# Mutating an antibody Fv against a Marinilabiliaceae HEAT repeat protein

The binder covered a mostly helical surface near the N-terminus of a HEAT repeat-containing protein from Marinilabiliaceae, where aromatic and aliphatic side chains lay among charged ones. Every structure and binding outcome here was computed, not measured.

Target sequence: MDWQYQLDKLFETVSKEEVVLFISSHPGEIPNMIKIIKQSSEKSAWRAAWIIDLIYRDKPSLIKPYIKELLNILLETPYNGVRRSLLKIIQSEPPSATEDGRLLDKCFRWIVSPTIPTAVRVHAMHYISQLLPSYPELKNEFILCLETALNDENKGIKTKARNLLKQIEQVGVP

Starting Fv: VH: QVQLQQSGAELVRPGTSVKVSCKASGYTFTFDLFEWIKQRPGQGLEWIGVINAYFLKTNYNEKFRVKATLTADKSSSTAYMQLSSLTSDDSAVYFCARNFLEYWGQGTLVTVSA VL: DIVMTQAAPSVPVTPGESVSISCRSSKSLLSSDGYNDLFWFLQRPGQSPQVLIYRASNRISGVPDRFSGSGSGTAFTLRISRVEAEDVGVYYCMQDLKPPYTFGSGTRLEIK

Co-folded model of the target and the binder:
């Protein structure tokens, strides 16, 4: 039977914490989980991405070998639940491991899009902010993007945007 | 490659108990789930329940909750089913299965006779 | 409990012909993930059941492609093309949407 079926049925008998413990004790199965994220229905894909994020939070060394693959999936996925988990992982890694012009473009678009979930937009702001030391030429566009976000109805978006604008002002000379 | 070897046939008296074993061999990296199925002679199949041998968690068909007790020993890859207070209605072939019913044992005939 | 009904207790077939075996459930087997949670098994005389199909249409590795499953919701069909002598036995459907998992009463495939 395929891995997607087995994972879906396992949730009928054990908790997500138990699934995380099981996969972490069998790290050779991580590629199978990543395949589910790429190839499966929305619910299966976001549950698999969620499990990968939980493993990353506990034992990041198990997931680090797959960061480039996860980035490529993040670029292609139509699913917001997958975007949330994968961008959370990507923005937690060093910029040198995750810098990508295609992802940068998507993050600028996501930040100002009301159809994108708050968590994804916040993670996108964080991702771009980490690139500023290496790519100061992004500063002006990012400031405009953040100023637009200050008008957002969502308090979390406004707060993140305000904090980042303050950080840029405090550190920025020229 | 996955193989399930069940214990031999049992002839027992009403009111007693019997314990059927199921030993798994061969590699499986999927979950440590053992399922049990009852088949009465000339009749269909009934799902008894499942045990996760890694976490020792069980889920029973309510019909069998009092009748059957599922246990497992992870170190020997062996699952057990104990049937209690046996009656003639318990006479059947009992199968263990693994990997969500993909692999089946050979069955164990239990005969309850007066 | 979900009741599984196989209306035909037996189906005769001439070797080389195709046959269909029907199964109905008392409730929709469509899961929240968009899958139909239905198994097909074959039990040959004196043997343990063998899984042929899961999720209504997914063949188990090693099962010939002349076996195919179809259907959705409450009505399901196992089709066997070019029936061979080794296909003789009792075919069971089973739902695995919700415990307790429940089986149909079986349909015996008989060679004419």
């Amino acid at each position: 039977m395929d891995w997607q079926y087995q994972l879906d049925k396992l949730f009928e008998t054990v908790s997500k914490e138990e699934v995380v413990l099981f996969i972490s004790s069998h790290p050779g199965e991580i590629p199978n989980m990543i395949k589910i994220i790429k190839q499966s229905s929305e619910k299966s894909a976001w549950r698999a991405a969620w499990i990968i994020d939980l493993i990353y939070r506990d034992k990041p060394s198990l997931i680090k070998p797959y960061i480039k693959e996860l980035l490529n999936i993040l670029l292609e996925t139509p699913y917001n639940g997958v975007r949330r988990s994968l961008l959370k992982i990507i923005q937690s890694e060093p910029p040198s491991a995750t810098e990508d012009g295609r992802l940068l473009d998507k993050c600028f678009r996501w930040i100002v899009s009301p159809t994108i979930p708050t968590a994804v937009r916040v993670h996108a702001m964080h991702y771009i902010s980490q690139l500023l030391p290496s790519y100061p030429e992004l500063k002006n566009e990012f400031i405009l993007c953040l100023e637009t976000a200050l008008n957002d109805e969502n308090k979390g978006i406004k707060t993140k945007a305000r904090n980042l604008l303050k950080q840029i002002e405090q550190v920025g000379v020229p | 490659q996955v193989q399930l070897q069940q214990s031999g046939a049992e002839l027992v008296r009403p009111g007693t108990s019997v314990k059927v074993s199921c030993k798994a061999s061969g590699y499986t990296f999927t979950f440590d789930l053992f399922e049990w199925i009852k088949q009465r002679p000339g009749q269909g199949l009934e799902w008894i329940g499942v045990i996760n041998a890694y976490f020792l968690k069980t889920n029973y068909n309510e019909k069998f909750r009092v009748k059957a007790t599922l246990t497992a020993d992870k170190s020997s890859s062996t699952a057990y089913m104990q049937l209690s207070s046996l009656t003639s209605d318990d006479s059947a072939v009992y199968f263990c299965a693994r990997n969500f019913l993909e692999y089946w044992g050979q069955g164990t005939l239990v005969t309850v006779s007066a | 409990d979900i009741v599984m009904t196989q209306a035909a207790p037996s189906v005769p077939v001439t070797p080389g012909e195709s046959v269909s075996i029907s199964c109905r459930s008392s409730k929709s087997l469509l899961s929240s993930d968009g899958y139909n949670d239905l198994f097909w098994f074959l039990q040959r005389p004196g043997q343990s059941p063998q899984v042929l199909i899961y999720r209504a249409s997914n063949r188990i590795s090693g099962v010939p492609d002349r076996f195919s499953g179809s259907g959705s919701g409450t009505a399901f069909t196992l089709r066997i093309s070019r029936v061979e002598a080794e296909d003789v036995g009792v075919y069971y459907c089973m739902q695995d949407l919700k415990p307790p998992y429940t089986f149909g009463s079986g349909t015996r495939l008989e060679i004419k």

H: and L: mark the binder's heavy and light chains, and target residues have no prefix. Numbering is sequential along each chain.

Initially, H:F31 rested against W3, Q6, L10 and F22, while the light chain surrounded Y5 and formed salt bridges with D8 and K9. Each design was made from the incumbent, the best design up to that point.

## Design 1: H:F55W

H:F55W left predicted affinity about the same. In CDR-H2, phenylalanine had packed against V14 and E18, and the larger tryptophan also reached F22. Elsewhere, packing was lost between H:F100 and M1 and between L:Y35 and Q4, possibly offsetting that gain. The starting Fv remained the incumbent.

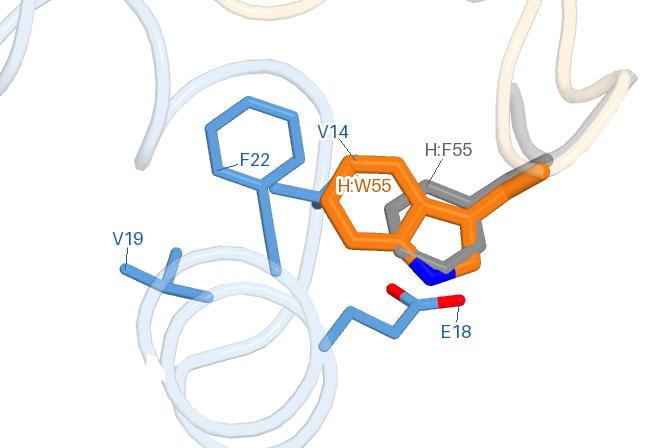
H:F55W near V14, E18 and F22, with the old side chain gray, the new one orange and target residues blue. In every panel, a dashed line is a polar contact in that particular model; the text follows the consensus of the predictions, so the two can differ.

## Design 2: H:F29N + L:Y35S + L:Y54R

With H:F29N + L:Y35S + L:Y54R, the Fv was predicted to bind more weakly. H:F29 had no stable contact, but L:Y35 had hydrogen-bonded to Q4, and framework residue L:Y54 had covered M1, D2 and Y5. Losing the tyrosines may have mattered, though the new complex was too uncertain to interpret.

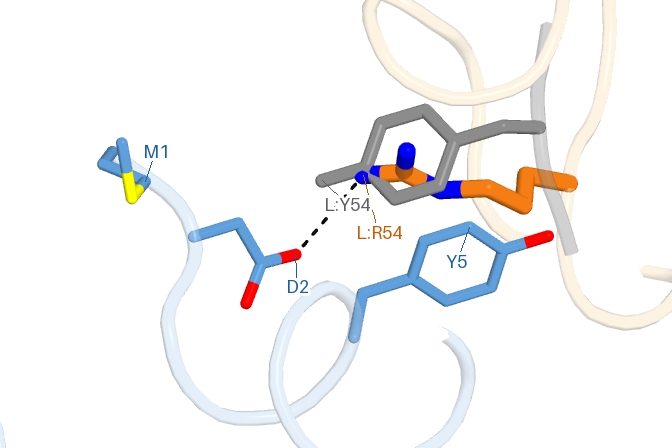
L:Y54R beside M1, D2 and Y5.

## Design 3: H:F29K + L:R55Y + L:Y101R

Predicted affinity decreased with H:F29K + L:R55Y + L:Y101R. In CDR-L2, L:R55 had lain against Y5 and formed a salt bridge with D8, which neutral tyrosine cannot do. In CDR-L3, L:Y101 had hydrogen-bonded to E12. No reliable binding geometry emerged, so the cause stayed unresolved.

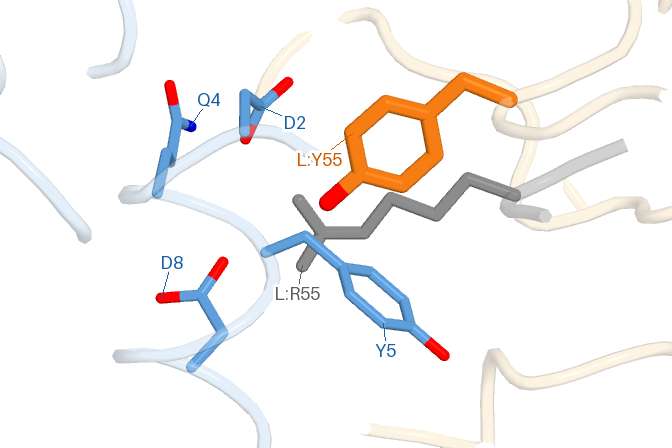
L:R55Y with D2, Q4, Y5 and D8.

## Design 4: H:F55S + L:D37V + L:R55K

H:F55S + L:D37V + L:R55K was predicted to bind about as tightly as the incumbent. H:S55 replaced aromatic packing with a hydrogen bond to E18. L:V37 traded the K9 salt bridge for contact with Y5, and L:K55 paired with D2 instead of D8. The Fv shifted, bringing H:F29 onto L7 and I23 and drawing H:F31 off W3 and Q6. These exchanges apparently balanced, and the mutations were not kept.

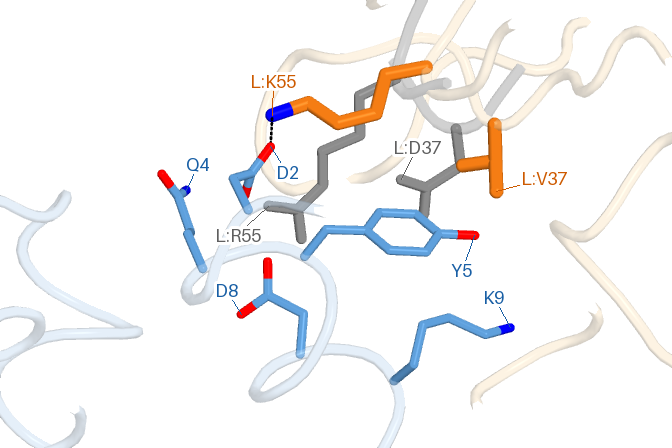
L:R55K and L:D37V near D2, Y5, D8 and K9.

## Design 5: L:L97K

L:L97K made no appreciable difference to predicted affinity. The CDR-L3 leucine had only grazed K9 and E12, and lysine found no lasting partner, suggesting a peripheral position. H:F29 gained contact with F22, while CDR-L1 lost its hold on K43.

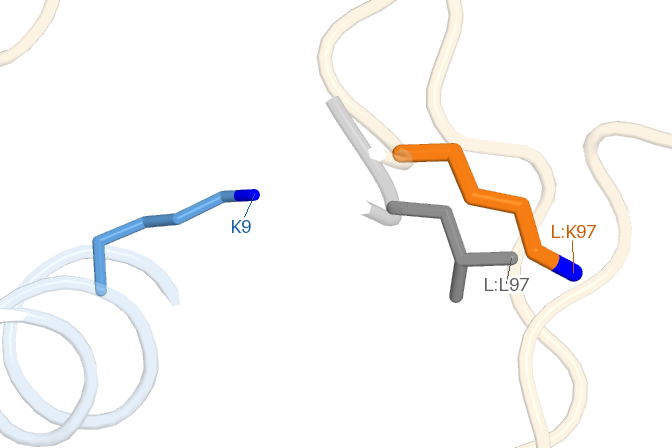
L:L97K next to K9.

## Design 6: H:Y27V

Predicted affinity held steady after H:Y27V. Neither side chain at this CDR-H1 position consistently touched the target, which probably explained the tolerance. A hydrogen bond appeared between H:Y54 and S25, but the starting Fv stayed the incumbent.

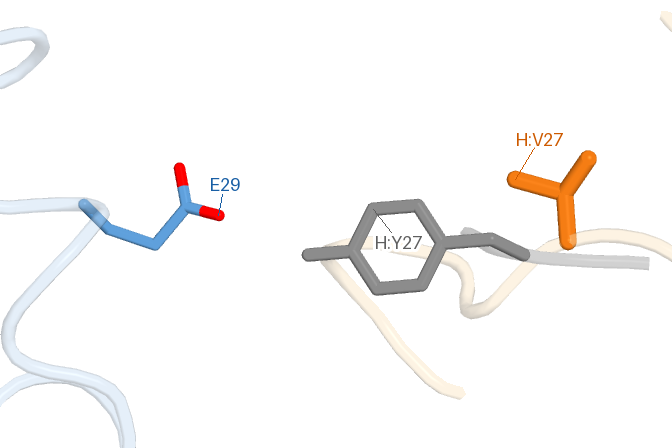
H:Y27V shown with E29.

## Design 7: H:F100V + L:S31D + L:I60V

With H:F100V + L:S31D + L:I60V, the Fv was predicted to bind more tightly. In CDR-H3, phenylalanine had contacted M1, Y5, Q6 and K9, and the compact valine retained all but M1. Light position 31 made no stable contact before or after, and L:V60 only brushed M1, where isoleucine had packed.

H:F29 settled against F22 and H26, and H:L33 against K9, while L:Y35 left Q4. A smaller residue at H:100 may have let CDR-H1 seat better, although this design alone could not apportion credit. All three mutations entered the new incumbent.

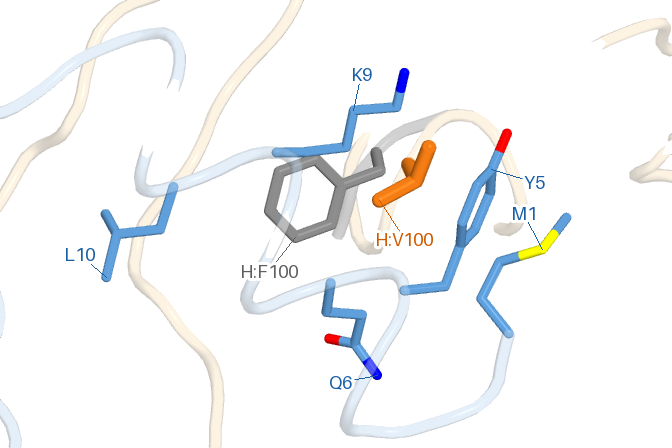
H:F100V among M1, Y5, Q6, K9 and L10.

## Design 8: H:F29N + H:Y54T + H:N99F

Predicted affinity decreased sharply with H:F29N + H:Y54T + H:N99F. In the incumbent, H:F29 lay against F22, H26 and E29, H:Y54 touched F22 and hydrogen-bonded to S25, and H:N99 hydrogen-bonded to Q6. The mutant could not be placed confidently. Stripping aromatic rings from around F22 and removing a polar partner of Q6 were both plausible costs.

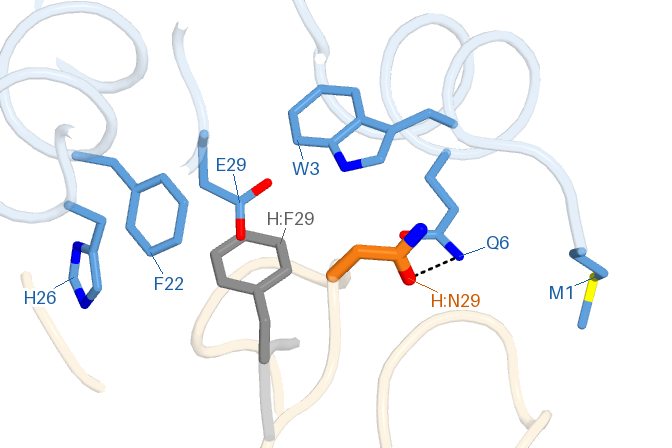
H:F29N near W3, F22, H26 and E29.

## Design 9: H:F29S + H:L33V + L:P99F

The H:F29S + H:L33V + L:P99F variant was predicted to bind more weakly. Serine gave up F22, H26 and E29 and merely skimmed Q6. The shorter valine lost leucine's packing against K9, L10 and T13. L:F99 lay against E12 and T13, where proline had hardly reached E12, but this apparently could not compensate for the trimmed CDR-H1 side chains.

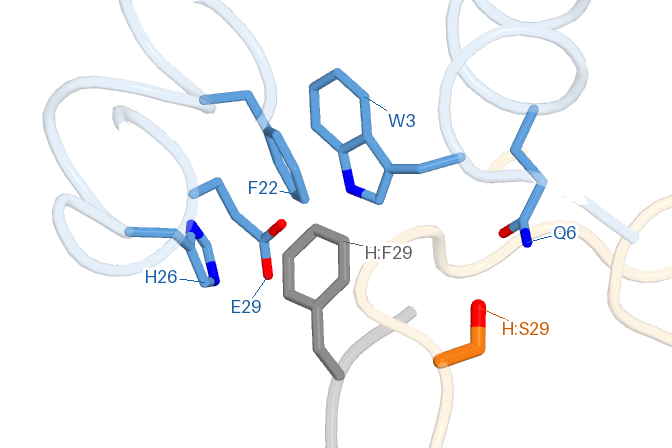
H:F29S with Q6, F22, H26 and E29.

## Design 10: L:D96P

L:D96P brought a large decrease in predicted affinity. The CDR-L3 aspartate had hydrogen-bonded to Y5 and formed a salt bridge with K9. Proline preserved the packing and backbone hydrogen bond with K9, which pointed to the missing carboxylate, though it may also have distorted the loop. H:F29 and H:L33 lost packing too, and a new hydrogen bond from L:D37 to Y5 did not rescue the design.

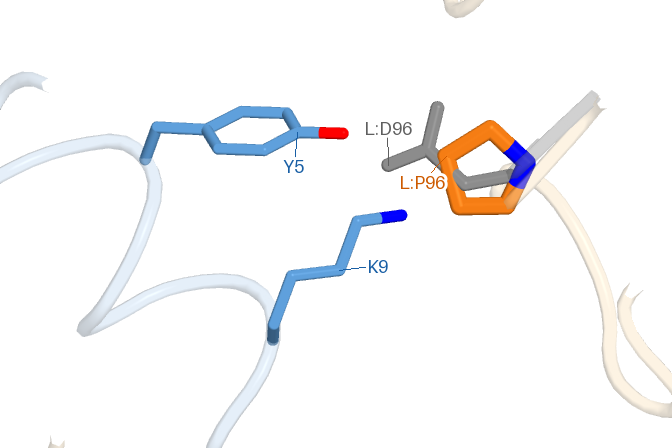
L:D96P beside Y5 and K9.

## Design 11: H:T30D

Predicted affinity increased with H:T30D. The CDR-H1 threonine had lightly touched F22, and aspartate made only glancing contact with Q6 and F22. These contacts did not explain the gain. The mutation was carried forward alongside those of design 7.

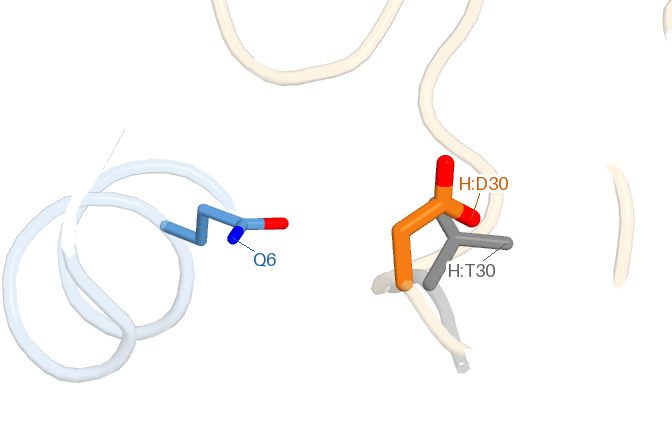
H:T30D next to Q6.

## Design 12: H:F55M + L:F39Y + L:Y54I

H:F55M + L:F39Y + L:Y54I was predicted to bind much more weakly than the new incumbent. Methionine kept E18 and L21 but lost V14 and F22. L:Y39 held Y5 but released M1, and L:I54 packed against M1, D2 and Y5 without tyrosine's hydrogen bond to D2. The Fv moved, taking H:F31 away from W3 and Q6. Earlier tolerance at H:55 cast suspicion on the light-chain mutations, but neither was tested alone.

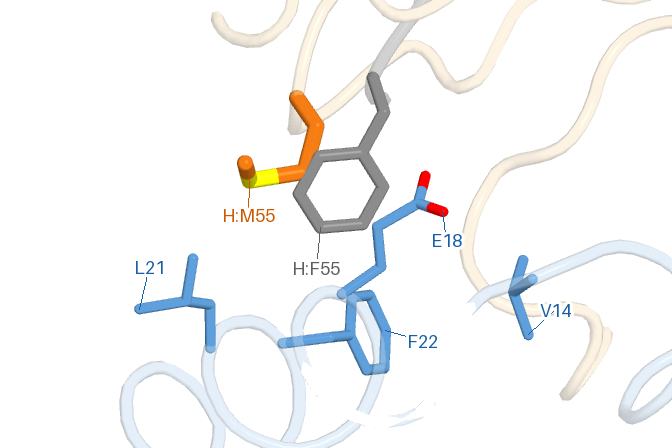
H:F55M near V14, E18, L21 and F22.

## Design 13: H:D30T + H:V100F + L:V60I

Restoring starting residues through H:D30T + H:V100F + L:V60I greatly decreased predicted affinity. H:T30 only grazed Q6, and L:I60 regained packing against M1. H:F100 reached L10 but not M1, which valine touched in this incumbent. H:F31 lost W3 and Q6 to H:F29, which left H26, suggesting a less favorable seating of CDR-H1.

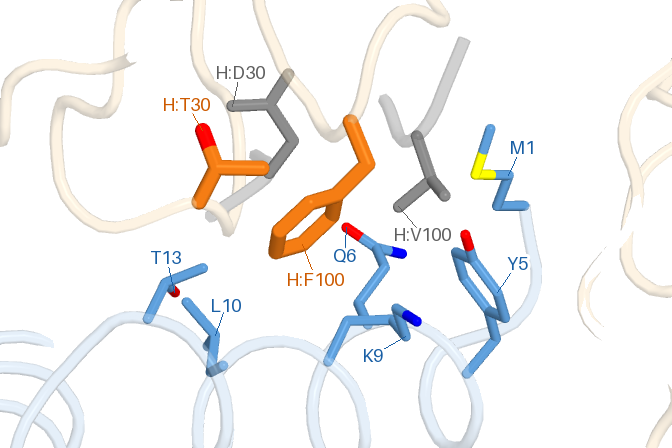
H:V100F and H:D30T with M1, Y5, Q6, K9 and L10.

## Design 14: H:V100F

With H:V100F alone, the Fv was predicted to bind far more weakly. Phenylalanine kept Y5, Q6 and K9 but lost M1. H:L33 and L:Y101 both lost interactions with K9, and H:Y54 left H26. This isolated the value of valine in the incumbent, possibly because the bulkier ring hindered the fit of other loops around K9.

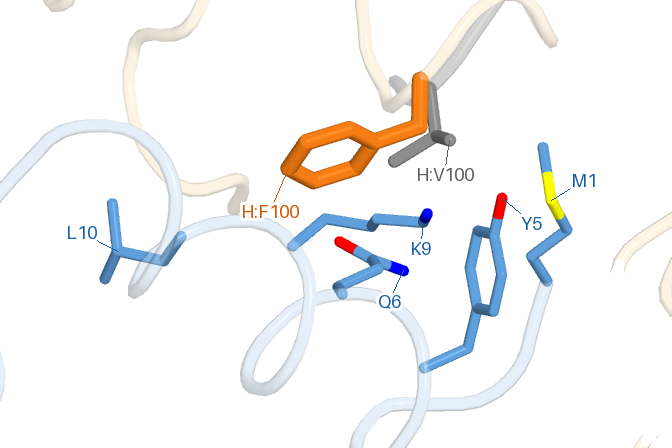
H:V100F among M1, Y5, Q6, K9 and L10.

## The final incumbent

Design 11 was the best overall, carrying H:T30D + H:F100V + L:S31D + L:I60V. It was predicted to bind much more tightly than the starting Fv, with moderate confidence in the modelled interface.

Final Fv: VH: QVQLQQSGAELVRPGTSVKVSCKASGYTFDFDLFEWIKQRPGQGLEWIGVINAYFLKTNYNEKFRVKATLTADKSSSTAYMQLSSLTSDDSAVYFCARNVLEYWGQGTLVTVSA VL: DIVMTQAAPSVPVTPGESVSISCRSSKSLLDSDGYNDLFWFLQRPGQSPQVLIYRASNRVSGVPDRFSGSGSGTAFTLRISRVEAEDVGVYYCMQDLKPPYTFGSGTRLEIK

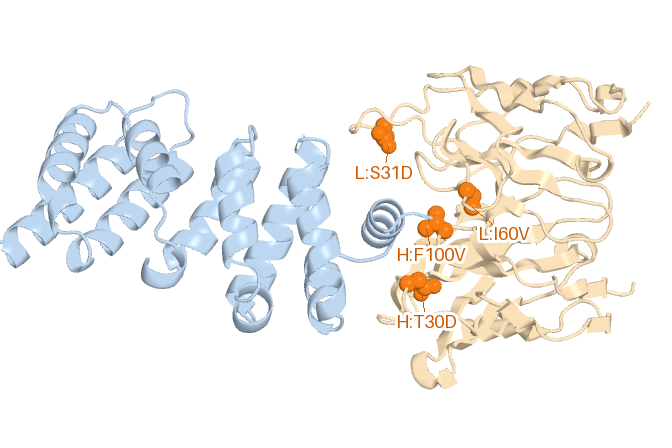
The whole final complex, with the target pale blue, the binder pale orange and side chains that differ from the start as orange spheres.

## What the predictions favored

The clearest preferences lay around Y5 and K9: a compact valine at H:100, and an aspartate at L:96 whose carboxylate engaged both residues. Aspartate also outperformed threonine at H:30, for unclear reasons.

The patch around F22 appeared to suit aromatic side chains at H:29, H:31 and H:54, with leucine at H:33 reaching L10 and T13. Aromatics at L:39 and L:54 covered M1 and Y5, while H:N99 and L:R55 supplied polar partners for Q6 and D8. These preferences were less certain, resting on contacts and combined mutations.

Early designs tolerated changes at H:27, H:55 and L:97. The predictions argued against phenylalanine at H:100, proline at L:96 and, more tentatively, shrinking the hydrophobic side chains at H:29 and H:33.